The target is a bacterial esterase.

Target sequence: MAASEKFEQYDPRIAEMMIRANAAATGLPQYLGVQFLEFQPGYLRAEMPVRSDLITPMGTLHGGVMAALVDHVLGCVLYPLMKPGQWAATTEFKLNYLAAVRGGKLVAESRVLAMTKRTAVVQVEVRNDETLAAAAQGTLLIVDPPAKREKGEQ

Starting binder sequence: QESLSRALSQLFNYLFGEGFDEMYEQFEDEAEERGDDYTEEELDDKFYDYIIDLFFDALDVVEANEQQ

In silico complex, binder last:
Amino acid sequence: MAASEKFEQYDPRIAEMMIRANAAATGLPQYLGVQFLEFQPGYLRAEMPVRSDLITPMGTLHGGVMAALVDHVLGCVLYPLMKPGQWAATTEFKLNYLAAVRGGKLVAESRVLAMTKRTAVVQVEVRNDETLAAAAQGTLLIVDPPAKREKGEQ
Amino acid sequence: QESLSRALSQLFNYLFGEGFDEMYEQFEDEAEERGDDYTEEELDDKFYDYIIDLFFDALDVVEANEQQ
């Protein structure tokens, strides 16, 4: 299926903005070192280093760090697909930890499985080198701006 | 630079966040003051392009500072 036929809208300028803004990023994703590598309609690939200060005393990556990466790419895949003024709010996701992570880097791939006007279902796979380390699926609400913009259409 | 990062975050929120309604209203009011007679669709497109252009301008500044 061609990506343009699956999605009503895709703006490559938004994808470029998000990739180029990596150097100026702030907050938890910047702290973790998340870098966006590639967008396509309904697809995002990102990477993150596994720093030693993210490792638990048991020698593996803290599960909450994996969850932070997953949550970030679940939402970020949608921005090039959304209309002006919309935003995405994660309502839930399930994450399965499939292999221990001890170092190196993580590559996350986020794919939109289905999208309506109000919701998206997104799947994420995270690889540590060649190993599938985590898999997730989540639901996001696509939220419109307040009714002020819609007042004249009724 | 932290101030540039905040500006980029704010511009992103004008497109996809809580800042959209206020900034769009200001843009609409300025267009009316100039006497511009745009359809809603035309105004939406002009607003979107305007914020995107500002975002790319800000990125250019960030990148220029990194090369110095």
């Amino acid at each position: 299926m061609a990506a343009s036929e699956k999605f009503e809208q895709y703006d490559p300028r938004i994808a470029e903005m998000m990739i180029r803004a990596n150097a100026a990023a702030t907050g938890l994703p910047q702290y973790l070192g998340v870098q966006f590598l590639e967008f396509q309609p309904g697809y995002l690939r990102a990477e993150m280093p596994v720093r030693s200060d993210l490792i638990t005393p048991m020698g593996t990556l803290h599960g909450g760090v994996m969850a932070a990466l997953v949550d970030h790419v679940l939402g970020c895949v949608l921005y090039p697909l959304m209309k002006p003024g919309q935003w995405a709010a994660t309502t839930e996701f399930k994450l399965n930890y499939l292999a221990a992570v001890r170092g190196g880097k993580l590559v996350a791939e986020s794919r939109v499985l289905a999208m309506t006007k109000r919701t998206a279902v997104v799947q994420v796979e995270v690889r540590n080198d060649e190993t599938l380390a985590a898999a997730a699926q989540g639901t996001l609400l696509i939220v419109d701006p307040p009714a002020k913009r819609e007042k004249g259409e009724q | 630079q932290e101030s540039l990062s905040r500006a980029l975050s704010q511009l992103f929120n004008y497109l996809f966040g809580e800042g959209f309604d206020e900034m769009y209203e200001q843009f609409e009011d300025e267009a009316e003051e100039r006497g511009d007679d745009y359809t809603e669709e035309e105004l939406d497109d002009k607003f979107y392009d305007y914020i995107i252009d500002l975002f790319f301008d800000a990125l250019d500044v960030v990148e220029a500072n990194e090369q110095q």

All structures and binding effects described here are computed, not measured.

The starting binder serves as the template, and the first candidate carries E63P. Glu63, in the binder's third helix, forms a salt bridge with the target's Arg20. The candidate is predicted to underperform the template. Proline makes no lasting contact with the target, and it probably costs both the charge pair and some regularity in the helix.

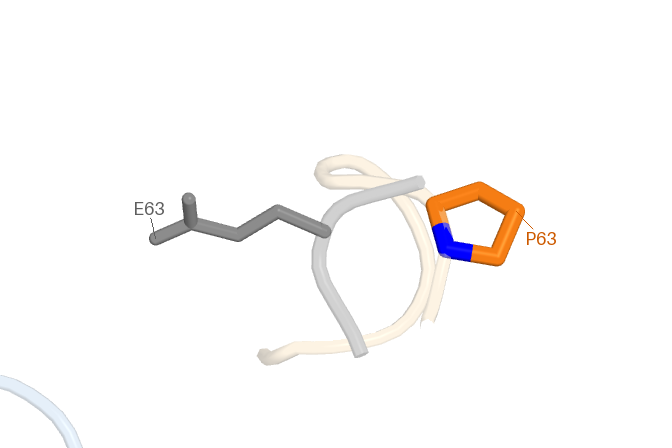
E63P, with the old binder laid onto the new pose and no target residue near enough to draw; close-ups show the old side chain in gray, the new in orange and target residues in blue. Only one of the repeated predictions is pictured each time, with dashes for its possible hydrogen bonds; a bond that most other predictions lack is treated as absent in the text.

E63L replaces the same salt-bridging glutamate with leucine. Given this mutation, the binder is expected to bind worse. Leu63 only grazes the target's Arg20. Since leucine suits a helix well, the result points to the missing negative charge.

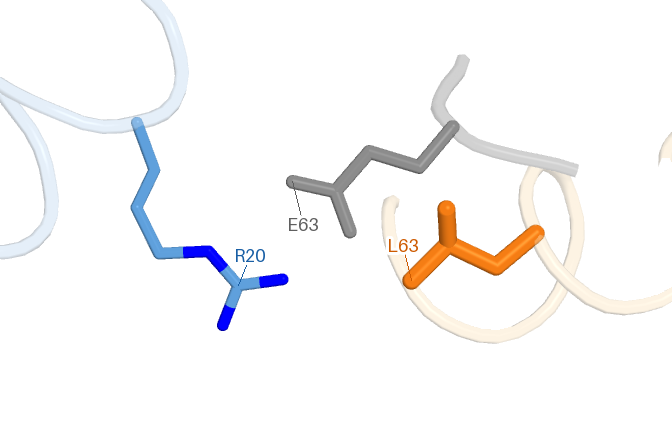
E63L beside the target's Arg20.

F16Y adds a hydroxyl to Phe16, which lies in the loop after the binder's first helix and rests against the target's Ile14, Tyr79 and Met82. In the prediction, this seems to hurt binding. Tyr16 keeps all three contacts and adds a hydrogen bond to the backbone of Tyr79. That bond may not repay the cost of stripping water from a hydroxyl in nonpolar surroundings.

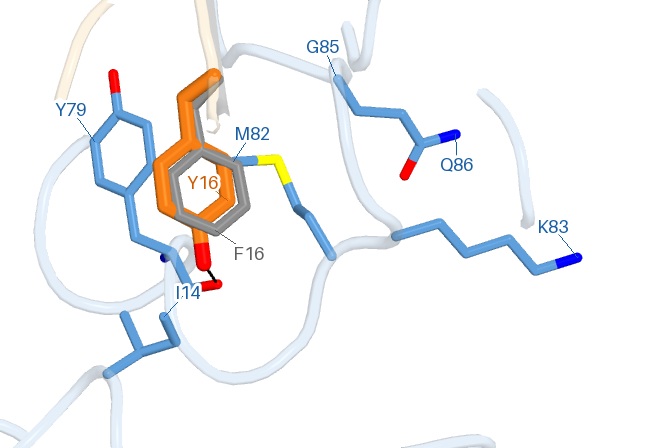
F16Y among target residues including Ile14, Tyr79 and Met82.

F56L shrinks Phe56, a third-helix binder residue lying across the target's Arg13, Glu16, Met17 and Arg20. The variant shows essentially no change in computed affinity, and the template stays. Leu56 touches only Glu16 and Met17, so the ring's contacts with the two arginines appear dispensable.

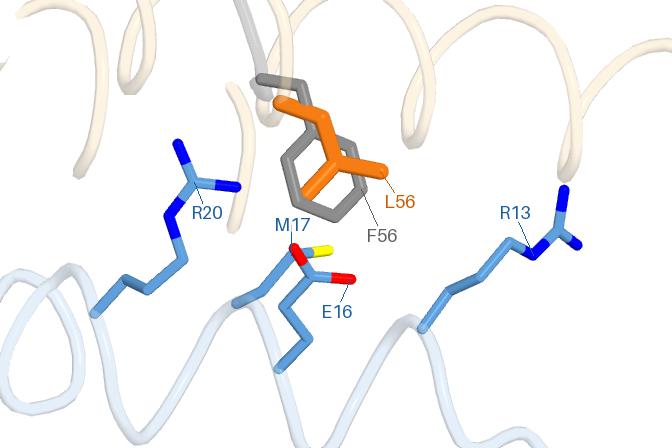
F56L with the target's Arg13, Glu16, Met17 and Arg20.

E63R reverses the charge of the binder glutamate that pairs with the target's Arg20. This candidate is predicted to fall short of the template. Two positive side chains now lie close together, and the binder shifts, losing its hydrogen bonds to the target's Gly85 and Ala24. Repulsion probably contributes, although all three replacements share the loss of the salt bridge.

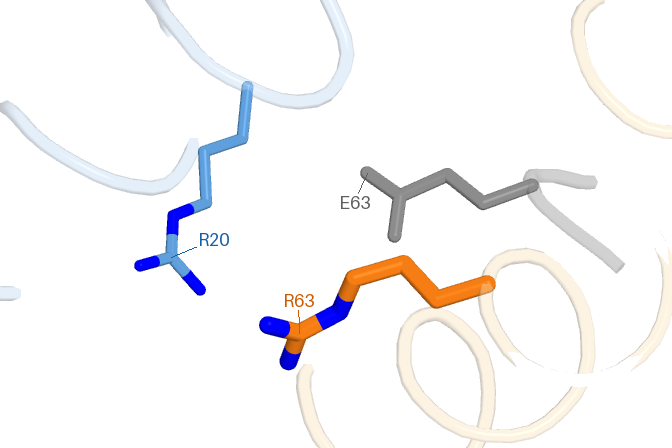
E63R next to the target's Arg20.

F16M puts a flexible chain in place of the binder ring that touches the target's Ile14, Tyr79 and Met82. With it, the binder will likely bind much worse, according to the prediction. Met16 contacts the target's Met18 and Tyr79 but leaves Ile14 and Met82, and the binder moves. Together with the tyrosine result, this suggests a site suited to a rigid, wholly nonpolar ring.

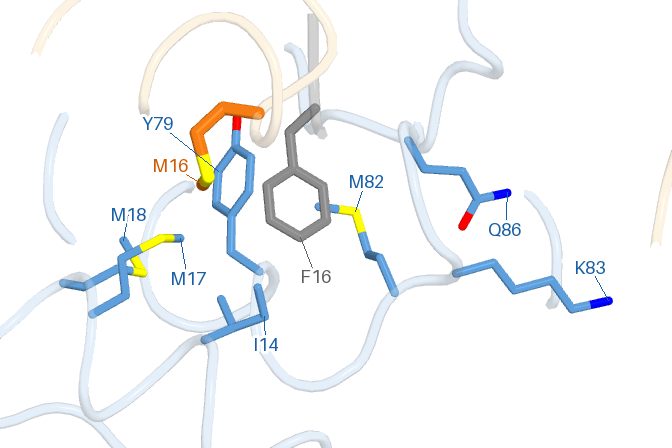
F16M with nearby target residues, including Ile14, Met18, Tyr79 and Met82.

L15F enlarges Leu15, in the binder's first helix, whose backbone hydrogen-bonds to the backbone of the target's Gly85. The mutation seems to hurt modelled binding severely. Phe15 only brushes Gly85, and the bond is gone. A side chain can matter to a backbone bond by controlling how the chain sits, and the ring may be too bulky here.

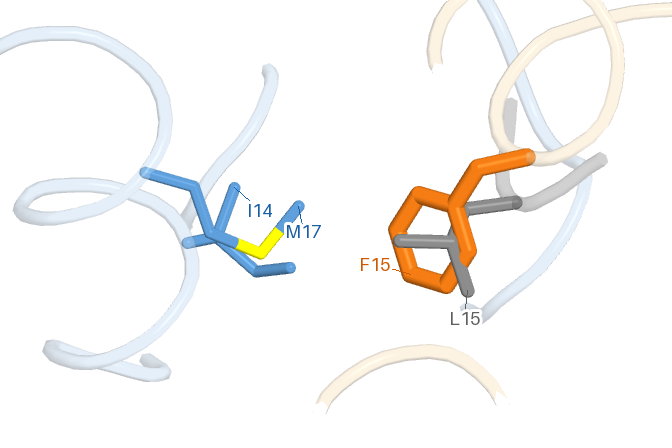
L15F near the target's Ile14 and Met17.

L15V gives that position, with its backbone bond to the target's Gly85, a smaller side chain. The variant shows a large predicted loss in affinity. Val15 has no persistent target contact, the binder repositions, and its Phe12 and Phe16 both leave the target's Tyr79. As larger and smaller residues both lose the bond, leucine's particular shape probably holds this segment in place.

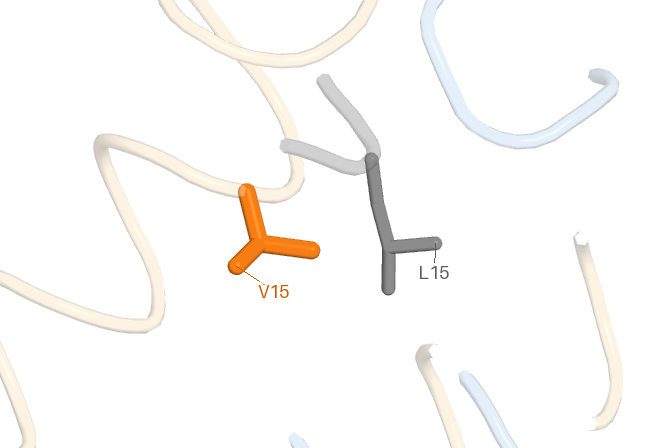
L15V, with the old binder superimposed on the new pose and no target residue close enough to show.

F56M returns to the binder ring that spans the target's Arg13, Glu16, Met17 and Arg20. The candidate is predicted to roughly match the template, which is kept. Met56 retains all these partners except Arg20. As with leucine, a sizeable nonpolar chain appears sufficient.

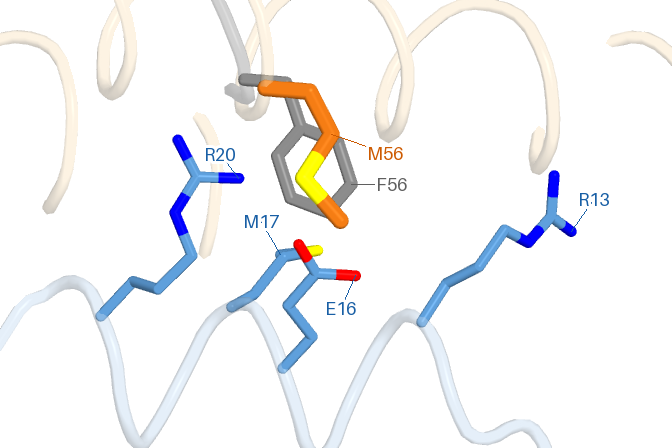
F56M alongside the target's Arg13, Glu16, Met17 and Arg20.

I52T alters Ile52, in the binder's third helix, which nestles against the target's Arg13, Ile14 and Met17. Given threonine, the binder is expected to bind far worse. Thr52 no longer reaches Ile14, and the binder shifts, breaking its hydrogen bonds to the target's Ala24 and Gly85. Threonine branches as isoleucine does but is shorter and polar, so it probably fills this hydrophobic patch poorly.

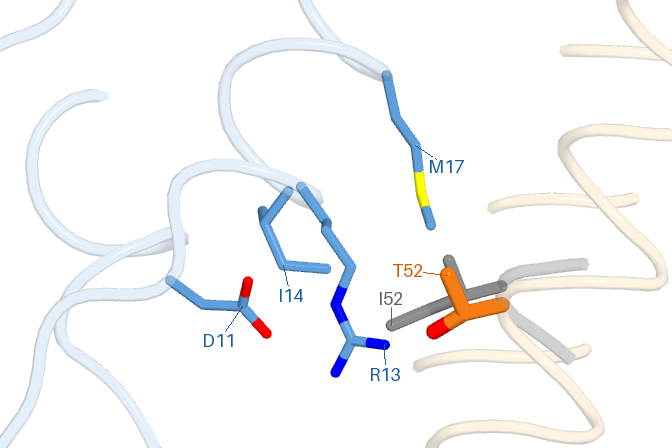
I52T with the target's Asp11, Arg13, Ile14 and Met17.

F20Q changes Phe20, in the binder's second helix, which lies against Pro84, Gly85, Pro145 and Arg149 in the target's loops. This seems to weaken predicted binding. Gln20 finds no stable partner, and the binder changes position. Proline and glycine offer surfaces that suit a flat ring, which a flexible amide probably cannot replace.

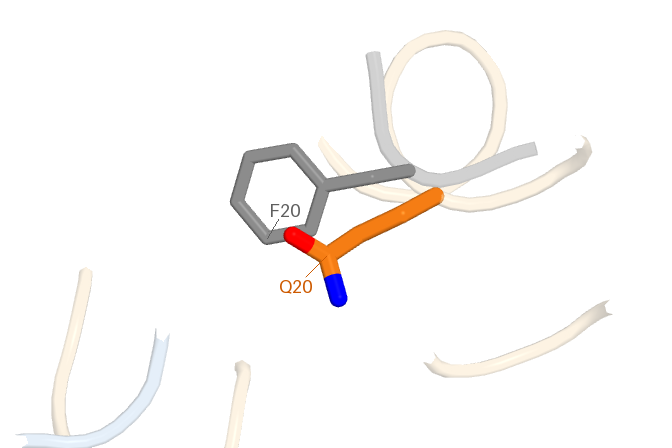
F20Q, with the old binder overlaid on the new pose and no target residue within drawing range.

F20Y adds a hydroxyl to the same binder ring, beside the target's Pro84, Gly85, Pro145 and Arg149. The variant shows a gain in computed affinity and becomes the template. Tyr20 keeps the first three contacts, while the binder's Ser5 now packs against the target's Ala24 and its Phe16 against the target's Gln86. The preserved ring may seat the binder more snugly, but the contacts reveal no direct role for the hydroxyl.

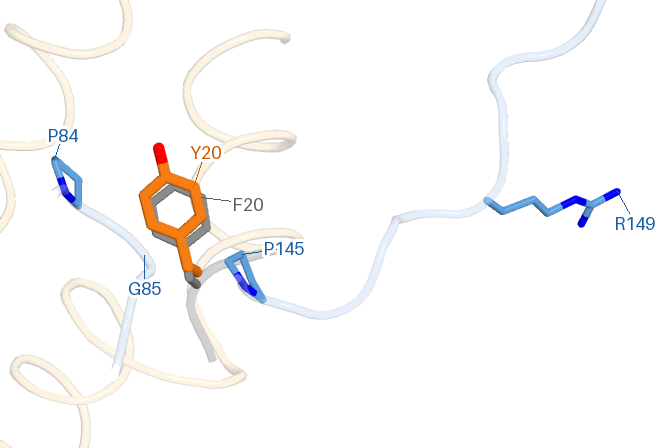
F20Y with the target's Pro84, Gly85, Pro145 and Arg149.

S5A removes the hydroxyl of Ser5, in the binder's first helix, which touches the target's Ala24 and hydrogen-bonds to its backbone. The candidate is predicted to perform about as well as the new template and is not adopted. Ala5 keeps the packing without the bond. That bond therefore seems to contribute little, and its loss is unlikely to explain the earlier setbacks.

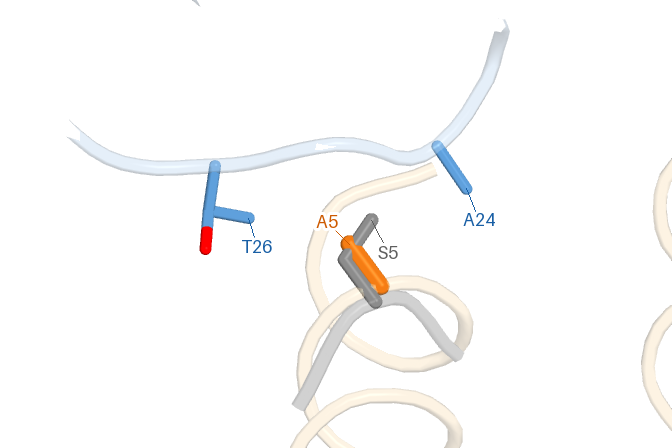
S5A beside the target's Ala24 and Thr26.

L8V shortens Leu8, a first-helix binder residue in only faint contact with the target's Ala24. With valine there, the binder is expected to bind less well. Val8 packs more fully against Ala24, but the binder's Phe16 loses the target's Gln86, and its Tyr48 no longer packs against the target's Asp11. Valine is less suited to helices than leucine, so the cost may arise within the binder.

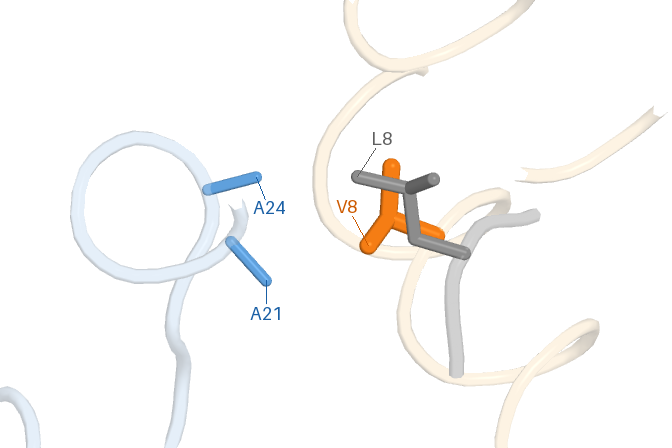
L8V near the target's Ala21 and Ala24.

Y48R replaces Tyr48, in the binder's third helix, which touches the target's Asp11, Ile14 and Pro84 and hydrogen-bonds to Asp11. The mutation seems to hurt predicted binding greatly. Arg48 forms a salt bridge with Asp11, but it loses Ile14 and approaches the target's positive Arg13, and the binder shifts. Lost packing and repulsion probably outweigh the new charge pair.

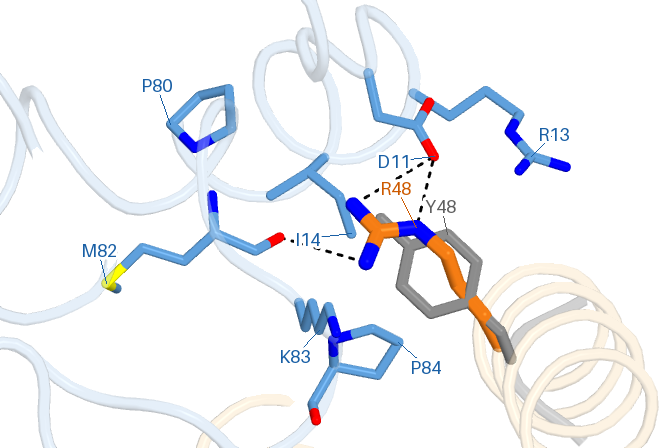
Y48R among target residues including Asp11, Arg13, Ile14 and Pro84.

F12M exchanges Phe12, in the binder's first helix, where it meets the target's Met18 and Tyr79. The variant shows a large loss in modelled affinity. Met12 keeps Met18 but lets go of Tyr79. The contact between the two aromatic residues appears to need more than a flexible hydrophobic chain can supply.

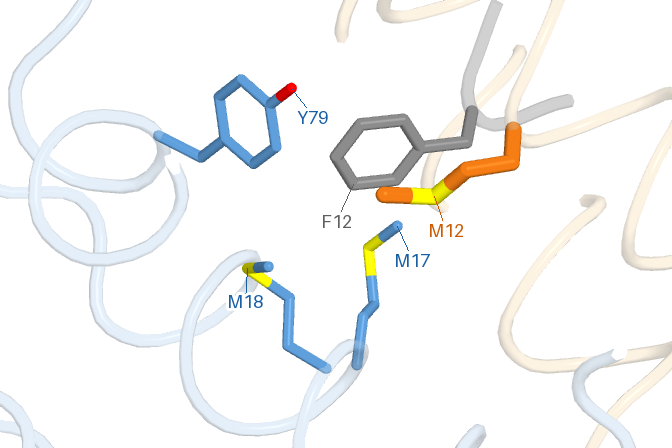
F12M with the target's Met17, Met18 and Tyr79.

D21E lengthens Asp21, in the binder's second helix, which touches the target's Pro145 and Lys148 and shares a backbone hydrogen bond with Lys148. This candidate is predicted to be about level with the template, which remains unchanged. Glu21 only skims the target's Pro146 and Ala147, suggesting that the aspartate's contacts bring little net benefit.

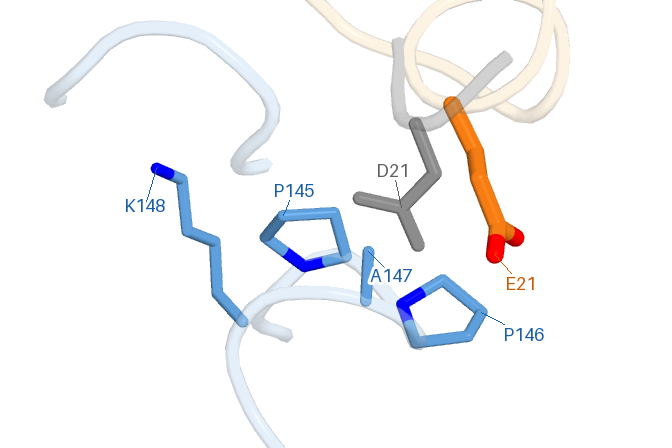
D21E beside target residues Pro145 to Lys148.

D21S places a small, neutral residue at the same binder position, next to the target's Pro145 and Lys148. Given serine, the binder is expected to bind better, and this candidate becomes the template. Ser21 itself scarcely touches the target's Pro145 and Pro146. Further along the helix, however, the binder's Tyr24 gains contact with the target's Lys148, while its Glu25 packs against the target's Arg149 and its Glu28 forms a salt bridge with that arginine. Removing bulk or charge may let the target's loop settle along the helix, which glutamate apparently does not allow.

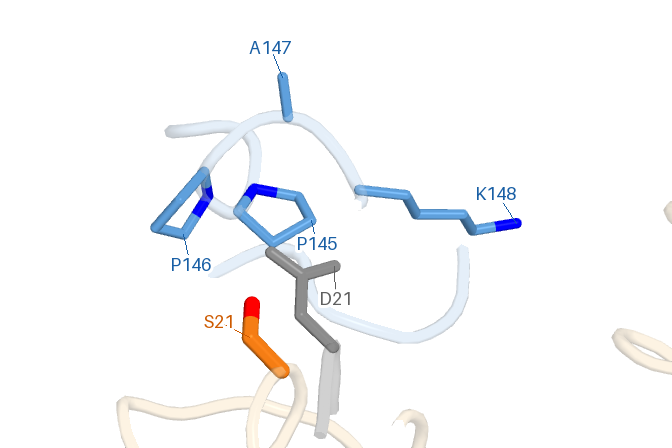
D21S beside target residues Pro145 to Lys148.

The best design is thus F20Y+D21S. It is predicted to bind far better than the starting binder, and its interface is modelled with confidence.

Final binder sequence: QESLSRALSQLFNYLFGEGYSEMYEQFEDEAEERGDDYTEEELDDKFYDYIIDLFFDALDVVEANEQQ

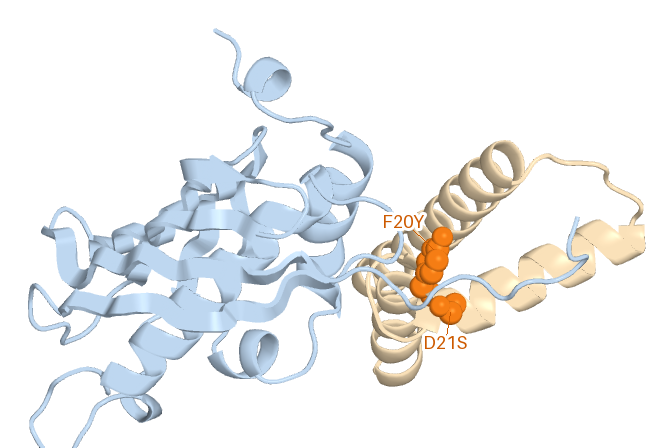
The final complex, with the target in pale blue, the binder in pale orange and the side chains that differ from the start as orange spheres.

Against this esterase, the predictions favor a closely fitted hydrophobic center. In the binder, that means phenylalanines at 12 and 16 against the target's Tyr79, isoleucine at 52 and tyrosine at 48 against the target's Ile14, and leucine at 15 to preserve the backbone bond to the target's Gly85. Binder position 20 prefers a ring, with tyrosine the best tried, while 21 does best with serine and 8 with leucine. Position 56 accepts several large nonpolar residues, and 5 accepts serine or alanine.

Around this center, the modelled interface pairs binder acids with target bases: Glu63 and Asp60 with Arg20, Asp49 with Arg13, and acids in the second and third helices with Lys148, Arg149 and Lys151. Of these, only Glu63 is tested directly, and every replacement tried lowers predicted affinity. The predictions argue against placing positive charge near the target's Arg13 or Arg20, swapping the rings at binder positions 12 and 16 for methionine, and introducing a hydroxyl at 16 or 52.